Engineer: The target is a MoaD/ThiS family protein from Geobacteraceae.
Target sequence: MAVGNSNMQITVKLYGSLCIGRFNSALCEYPDHCTVLTIVKSLGIPSEYLIRLRNGSHVQFDEVVQDGDTISLLPMLDGG
Starting nanobody: QVQLVESGGGLVQAGGSLRLSCAASGLTFSDYALGWFRQAPGKEREFVAAINWDGIKAYADSVKGRFTISRDNSKNTQYLQMNSLKPEDTAVYYCAARRSSTNYFLESESYWGQGTQVTVSS

The two are predicted to dock like this:
Amino acid sequence: MAVGNSNMQITVKLYGSLCIGRFNSALCEYPDHCTVLTIVKSLGIPSEYLIRLRNGSHVQFDEVVQDGDTISLLPMLDGG
Amino acid sequence: QVQLVESGGGLVQAGGSLRLSCAASGLTFSDYALGWFRQAPGKEREFVAAINWDGIKAYADSVKGRFTISRDNSKNTQYLQMNSLKPEDTAVYYCAARRSSTNYFLESESYWGQGTQVTVSS
């Protein structure tokens, strides 16, 4: 049951204020079986009021990501 | 007193390679997320690559597959290997370090080097 040493390649896209001091789009390397929450925490992005898309579809923080995925993170505007 | 010093920049023909180094004094890189940013004349500074203290790497779309970031904590140094260089890679390259307790490479929350020029001729 050993997980190999291969990392996943995940494209992360950050929208609005989330890209300030970071990046707009980047190819990120993550261990196999990581979740959207792992990615969000690795970037220091607050989880409150955060929209999360995996390949264009809304997902929960516990969604397990797969190699080649695109994860988009957008700030949810108040009242909207 | 913290200093980050970049080296390894220069003039290179398109298709060539350069390796940038960034050495630190006054801090120990092992506790820091490290990064490279670049700024071409007339453009805003843009993200190039980052490596966290736990080894997770990120690259800008414009450089993925061509650039590799690495760190050698025993030498208090980080590196950017740049292969298949293009004229569009011409810029001043800046080394950056931020503590793991902050999650941004903002000017006020990070240490920055003075930059090293990379020029890629066609």
């Amino acid at each position: 049951m050993a997980v190999g040493n291969s990392n996943m390649q995940i494209t992360v896209k950050l929208y609005g204020s989330l890209c300030i001091g970071r990046f707009n789009s980047a190819l990120c390397e993550y261990p196999d079986h990581c979740t959207v929450l792992t990615i969000v925490k690795s970037l220091g992005i607050p989880s409150e009021y955060l929209i999360r898309l995996r390949n264009g579809s809304h997902v929960q923080f516990d969604e397990v990501v797969q190699d080649g995925d695109t994860i988009s993170l957008l700030p949810m505007l108040d009242g909207g | 007193q913290v200093q980050l010093v970049e080296s390894g920049g220069g003039l290179v023909q398109a298709g060539g390679s350069l390796r940038l180094s960034c050495a630190a004094s006054g801090l120990t890189f092992s506790d820091y997320a490290l990064g490279w940013f670049r700024q071409a004349p007339g453009k805003e500074r843009e993200f190039v690559a980052a490596i966290n203290w736990d080894g997770i790497k990120a690259y800008a779309d414009s450089v993925k597959g061509r650039f590799t970031i690495s760190r050698d904590n025993s030498k208090n140094t980080q590196y950017l290997q740049m292969n298949s260089l293009k004229p569009e890679d011409t810029a001043v390259y800046y080394c950056a370090a931020r503590r793991s307790s902050t999650n941004y490479f903002l000017e006020s929350e990070s240490y920055w080097g003075q930059g090293t020029q990379v020029t890629v001729s066609s």
Every structure and every gain or loss discussed here is computed; nothing has been measured.

Engineer: Counting straight along each chain, the first step is N to F at position 103, in the nanobody's CDR3 loop. What does it do?

Analyst: It is expected to help, by a large margin, and becomes the incumbent. With N103, the model doesn't settle on any one way of binding. With F103 it does: this residue's backbone hydrogen-bonds with the backbone of the target's S42, and its side chain rests against the target's L43. A likely reason is that a large aromatic ring suits a greasy leucine better than a polar asparagine does.

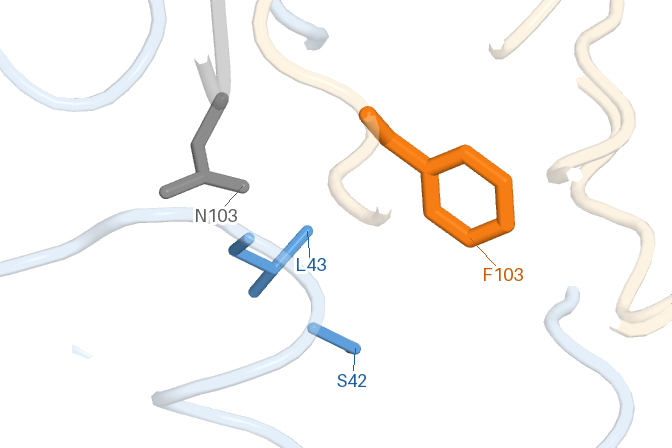
N to F at position 103, with the old side chain in gray, the new one in orange and the target's S42 and L43 in blue; the old binder is laid onto the new pose. Here and below, any dashes link polar atoms that lie close in one sampled model; the description keeps to bonds found in a majority of the models.

Engineer: Next is A to Q at position 58, in CDR2.

Analyst: Predicted affinity decreases sharply, so the incumbent stays. A58 is a small side chain sitting against the target's C28. Once Q58 replaces it, the model no longer commits to a binding arrangement at all. Perhaps a long, polar side chain is a poor fit where a tiny nonpolar one sat.

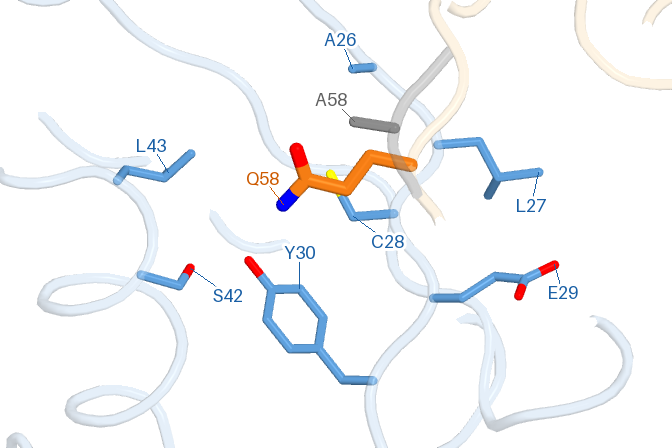
A to Q at position 58, with the target's A26, L27, C28, E29, Y30, S42 and L43.

Engineer: What about a nonpolar replacement there, A to V at position 58?

Analyst: This one is expected to hurt too, though less severely, and it is not kept. V58 still touches the target's C28 and adds contact with F23. Since it is greasy like alanine, its extra bulk is the likelier problem. More contact is not automatically better.

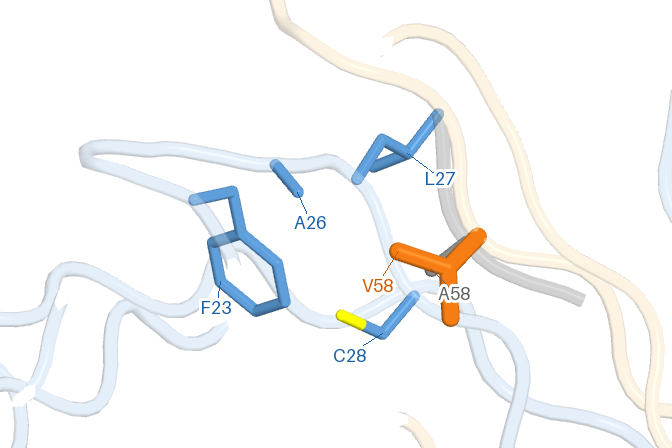
A to V at position 58, with the target's F23, A26, L27 and C28.

Engineer: Back to CDR3, with F to A at position 103. How much rests on that ring?

Analyst: Predicted affinity decreases, and F103 stays in the incumbent. A103 loses the backbone hydrogen bond with the target's S42 and makes only faint contact with R22, L43 and G44. The neighboring T102 also lets go of S42, L43 and G44. Alanine probably has too little surface to hold this part of the loop against the target.

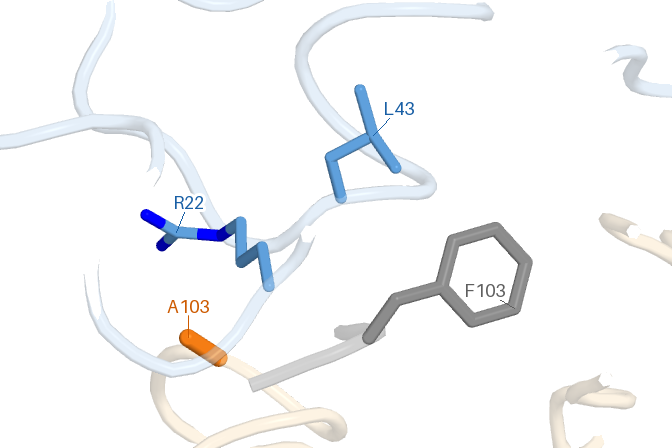
F to A at position 103, with the target's R22 and L43; the old binder is laid onto the new pose.

Engineer: Two residues along, the step is F to M at position 105.

Analyst: It is expected to hurt, and is dropped. The backbone hydrogen bond between position 105 and the target's G21 survives, and F103 even gains contact with S42. The listed contacts therefore don't account for the loss; it may reflect swapping a rigid aromatic ring for a flexible chain.

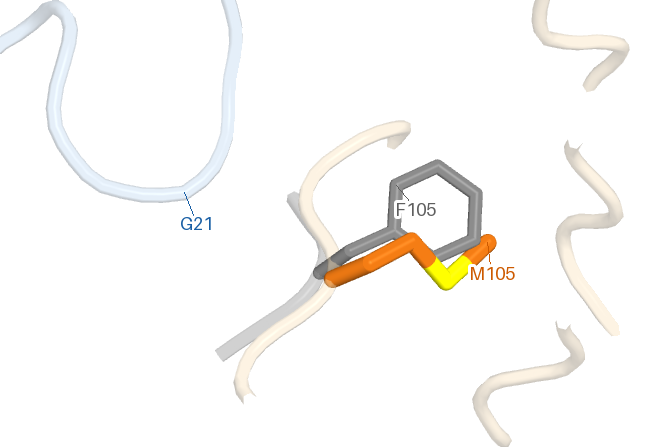
F to M at position 105, with the target's G21.

Engineer: And T to N at position 102, beside F103?

Analyst: Predicted affinity increases, and N102 joins F103 in the incumbent. Both T102 and N102 lie against the target's S42, L43 and G44, so the contacts look alike before and after. They don't explain the gain. All that can be said is that a somewhat larger polar side chain is accepted here.

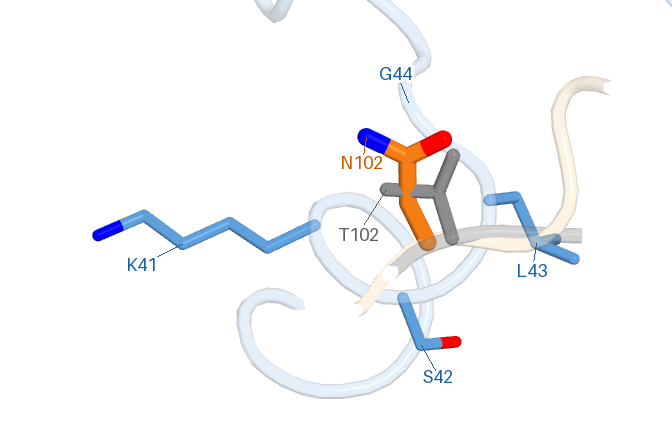
T to N at position 102, with the target's K41, S42, L43 and G44.

Engineer: Now Y to Q at position 104, which trades an aromatic side chain for one rich in hydrogen-bonding groups.

Analyst: It is expected to hurt, so Y104 remains. Y104 covers the target's G21 and R22. Q104 still touches both, and its side chain adds hydrogen bonds to R22 and to the backbone of I20. L106 also picks up contact with I20, while D61 loses a backbone hydrogen bond with S25. The new bonds evidently don't make up for what goes, possibly the broad aromatic face.

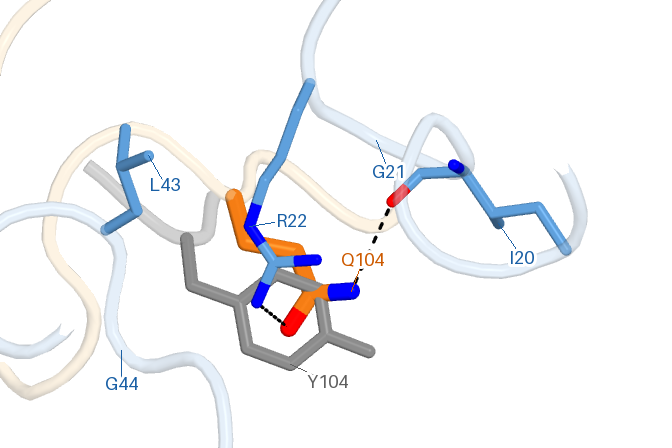
Y to Q at position 104, with the target's I20, G21, R22, L43 and G44.

Engineer: Further back in the loop is S to L at position 101.

Analyst: Predicted affinity drops heavily, and the incumbent is unchanged. S101 only grazes the target's S42, and L101 only grazes K41 and S42. Contacts this slight can't explain so large a fall. One possibility is that a greasy side chain is costly where it finds so little to rest against.

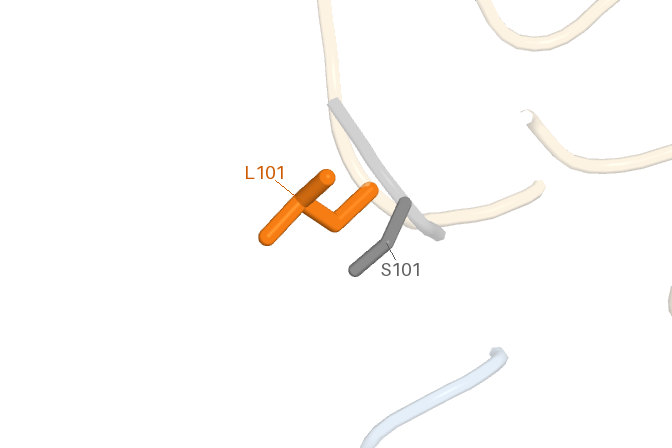
S to L at position 101, where no target residue is close enough to be drawn.

Engineer: Position 104 again, this time Y to L. Does a nonpolar side chain suit it?

Analyst: No, it is expected to hurt badly, more than glutamine did, and is rejected. L104 still covers the target's G21 and R22, and the side effects match those of Q104: L106 gains I20, and D61 loses its backbone bond with S25. Neither a polar nor a greasy substitute replaces the tyrosine, which fits the idea that its aromatic ring matters.

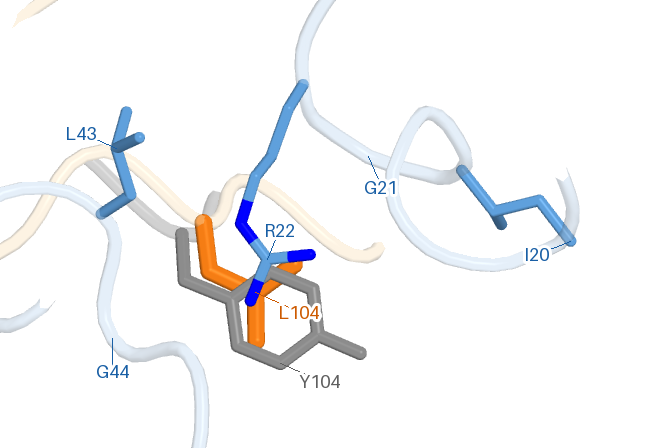
Y to L at position 104, with the target's I20, G21, R22, L43 and G44.

Engineer: The next step is S to G at position 100, near the start of CDR3.

Analyst: Predicted affinity increases, and G100 becomes part of the incumbent alongside N102 and F103. Neither S100 nor G100 keeps any steady contact with the target, and D61 loses its backbone bond with S25, so the contacts offer no explanation. Glycine is the most flexible residue, and that may help the loop settle, but this is a guess.

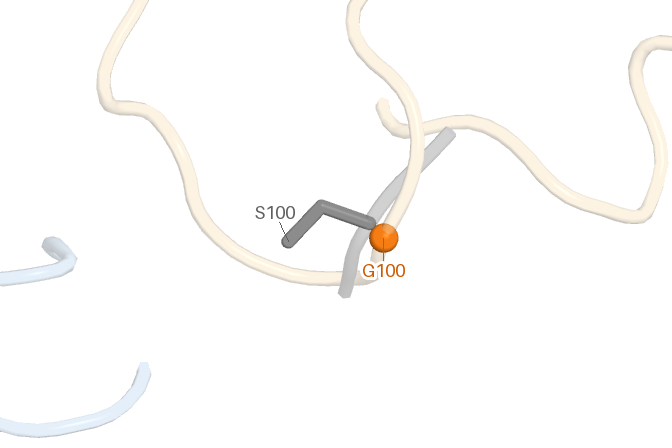
S to G at position 100, where no target residue is close enough to be drawn.

Engineer: In CDR2, what does Y to H at position 59 do?

Analyst: Predicted affinity hardly moves, so the incumbent keeps its tyrosine. Y59 meets the target through a hydrogen bond between its backbone and that of L27, and H59 makes the same bond. D61 regains its backbone bond with S25, with no clear benefit. Because the shared bond is backbone to backbone, it is no surprise that it outlasts a change of side chain.

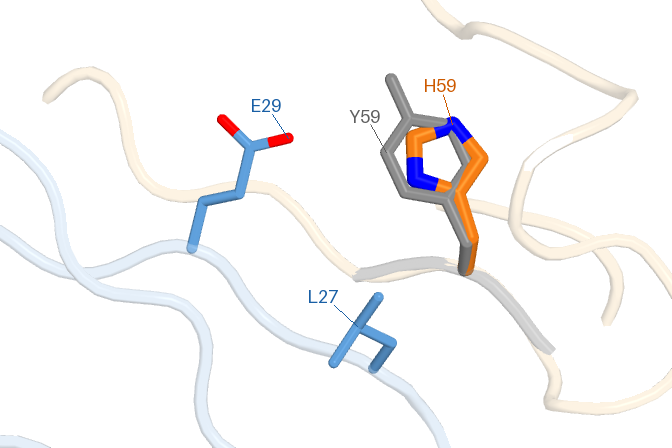
Y to H at position 59, with the target's L27 and E29.

Engineer: Also in CDR2, the replacement is I to Q at position 56.

Analyst: It is expected to hurt, and I56 stays. The isoleucine sits against the target's Y30, whereas Q56 makes only faint contact with E29, Y30 and P31. D61's bond with S25 returns here as well, without rescuing the design. A polar side chain is probably a weaker partner for the tyrosine's ring.

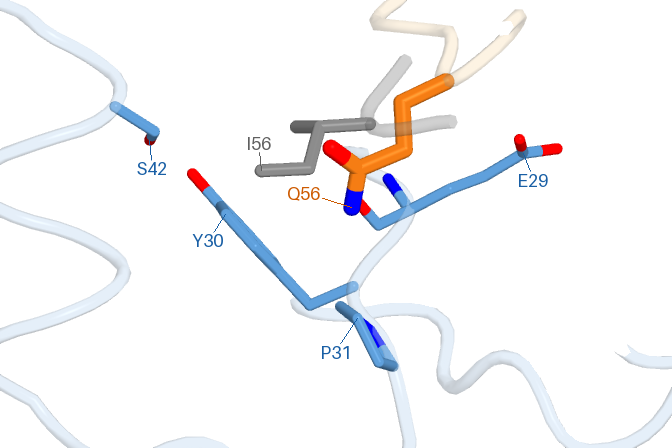
I to Q at position 56, with the target's E29, Y30, P31 and S42.

Engineer: A to V at position 58 comes round again, now with G100 and N102 in place. Does the new background change the answer?

Analyst: It doesn't: predicted affinity decreases once more, and A58 stays. V58 again reaches the target's F23 as well as C28, and D61 regains S25. Meanwhile N102 and F103 lose their contact with L43, and F105 loses its backbone bond with G21. The added bulk may be disturbing the CDR3 side of the interface.

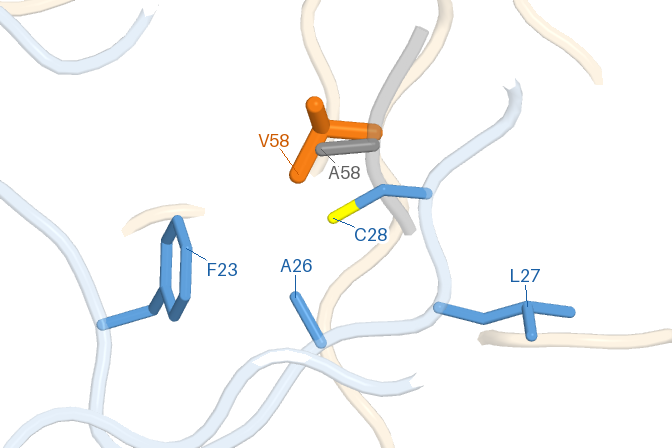
A to V at position 58 in the newer background, with the target's F23, A26, L27 and C28.

Engineer: Position 56 once more, with I to Y.

Analyst: This is roughly neutral, so the incumbent stands. Y56 spreads over the target's N7, E29, Y30 and P31, where I56 touches only Y30, and K57's backbone gains a hydrogen bond to E29. That wider contact brings no predicted gain, but an aromatic side chain does seem tolerated.

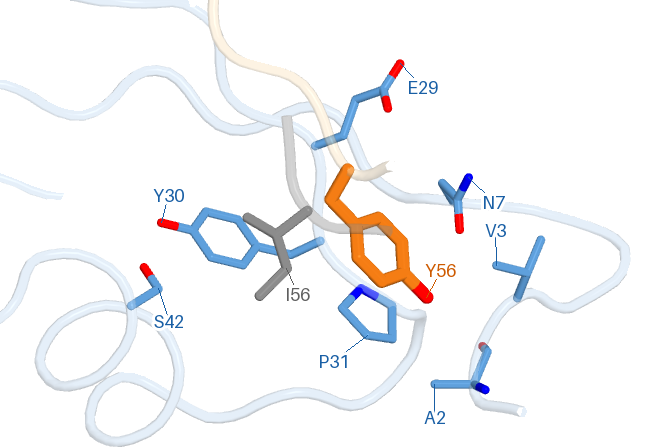
I to Y at position 56, with the target's A2, V3, N7, E29, Y30, P31 and S42.

Engineer: And I to L at the same position, a close relative of the original?

Analyst: It is expected to hurt, and is set aside. L56 touches the target's E29 and P31 as well as Y30, so contact grows while the prediction worsens. Leucine is as greasy as isoleucine and the same size, so its different shape may be what matters.

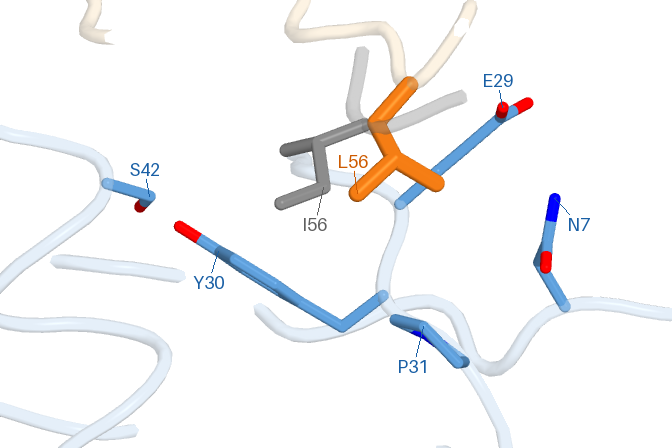
I to L at position 56, with the target's N7, E29, Y30, P31 and S42.

Engineer: At position 59, what if the side chain goes altogether, Y to G?

Analyst: Predicted affinity decreases, and Y59 is retained. The backbone bond with the target's L27 remains, so the bond alone isn't enough. Glycine's lack of a side chain, or its added flexibility, could be responsible.

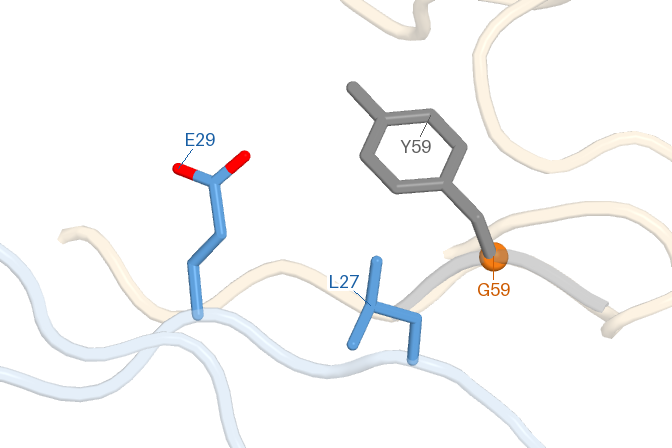
Y to G at position 59, with the target's L27 and E29.

Engineer: Then Y to V at position 59?

Analyst: There is no meaningful change, and the incumbent holds. V59 keeps the backbone bond with the target's L27, and D61 again regains S25. With histidine also neutral and glycine harmful, the position seems to need some side chain, though not specifically an aromatic one.

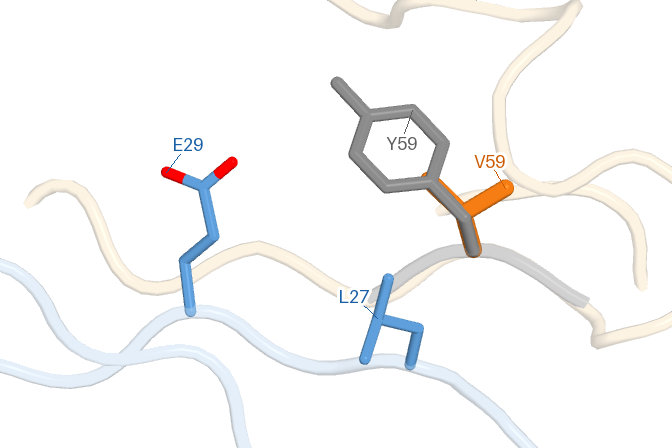
Y to V at position 59, with the target's L27 and E29.

Engineer: Which design stands as the best overall?

Analyst: The one carrying G100, N102 and F103, which is predicted to be far better than the start.
Best design: QVQLVESGGGLVQAGGSLRLSCAASGLTFSDYALGWFRQAPGKEREFVAAINWDGIKAYADSVKGRFTISRDNSKNTQYLQMNSLKPEDTAVYYCAARRGSNFYFLESESYWGQGTQVTVSS

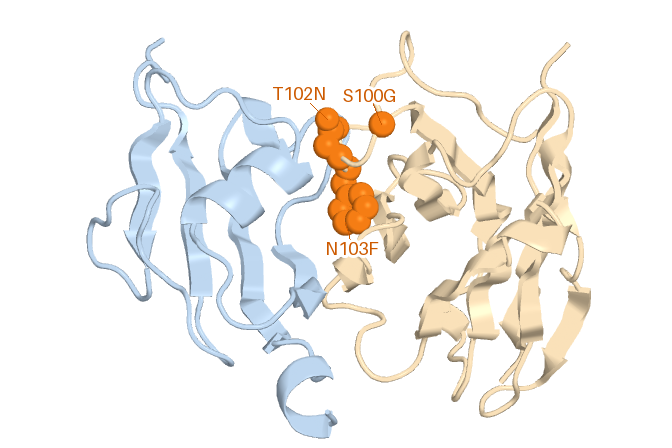
The whole complex, with the target in pale blue, the binder in pale orange and the side chains that differ from the start as orange spheres.

Engineer: So what does this target want from a binder?

Analyst: The predictions favor two loops working together. In CDR3, position 103 wants a large aromatic side chain against the target's L43, and 104 wants its tyrosine over G21 and R22. Phenylalanine beats methionine at 105, the only alternative tried. Asparagine at 102 and glycine at 100 are favored for reasons the contacts don't show, and leucine at 101 is best avoided.

In CDR2, position 58 should stay small beside C28. Position 56 favors isoleucine or tyrosine against Y30, over glutamine or leucine. Position 59 bonds to L27 through its backbone and accepts tyrosine, histidine or valine, but not glycine. F47, K57, D61 and K64 also touch the target in the best model, but no step changes them, so their needs remain open.

The broader caution is that added contacts or hydrogen bonds are no guarantee: V58, L56 and Q104 all gain some and are still predicted to be worse.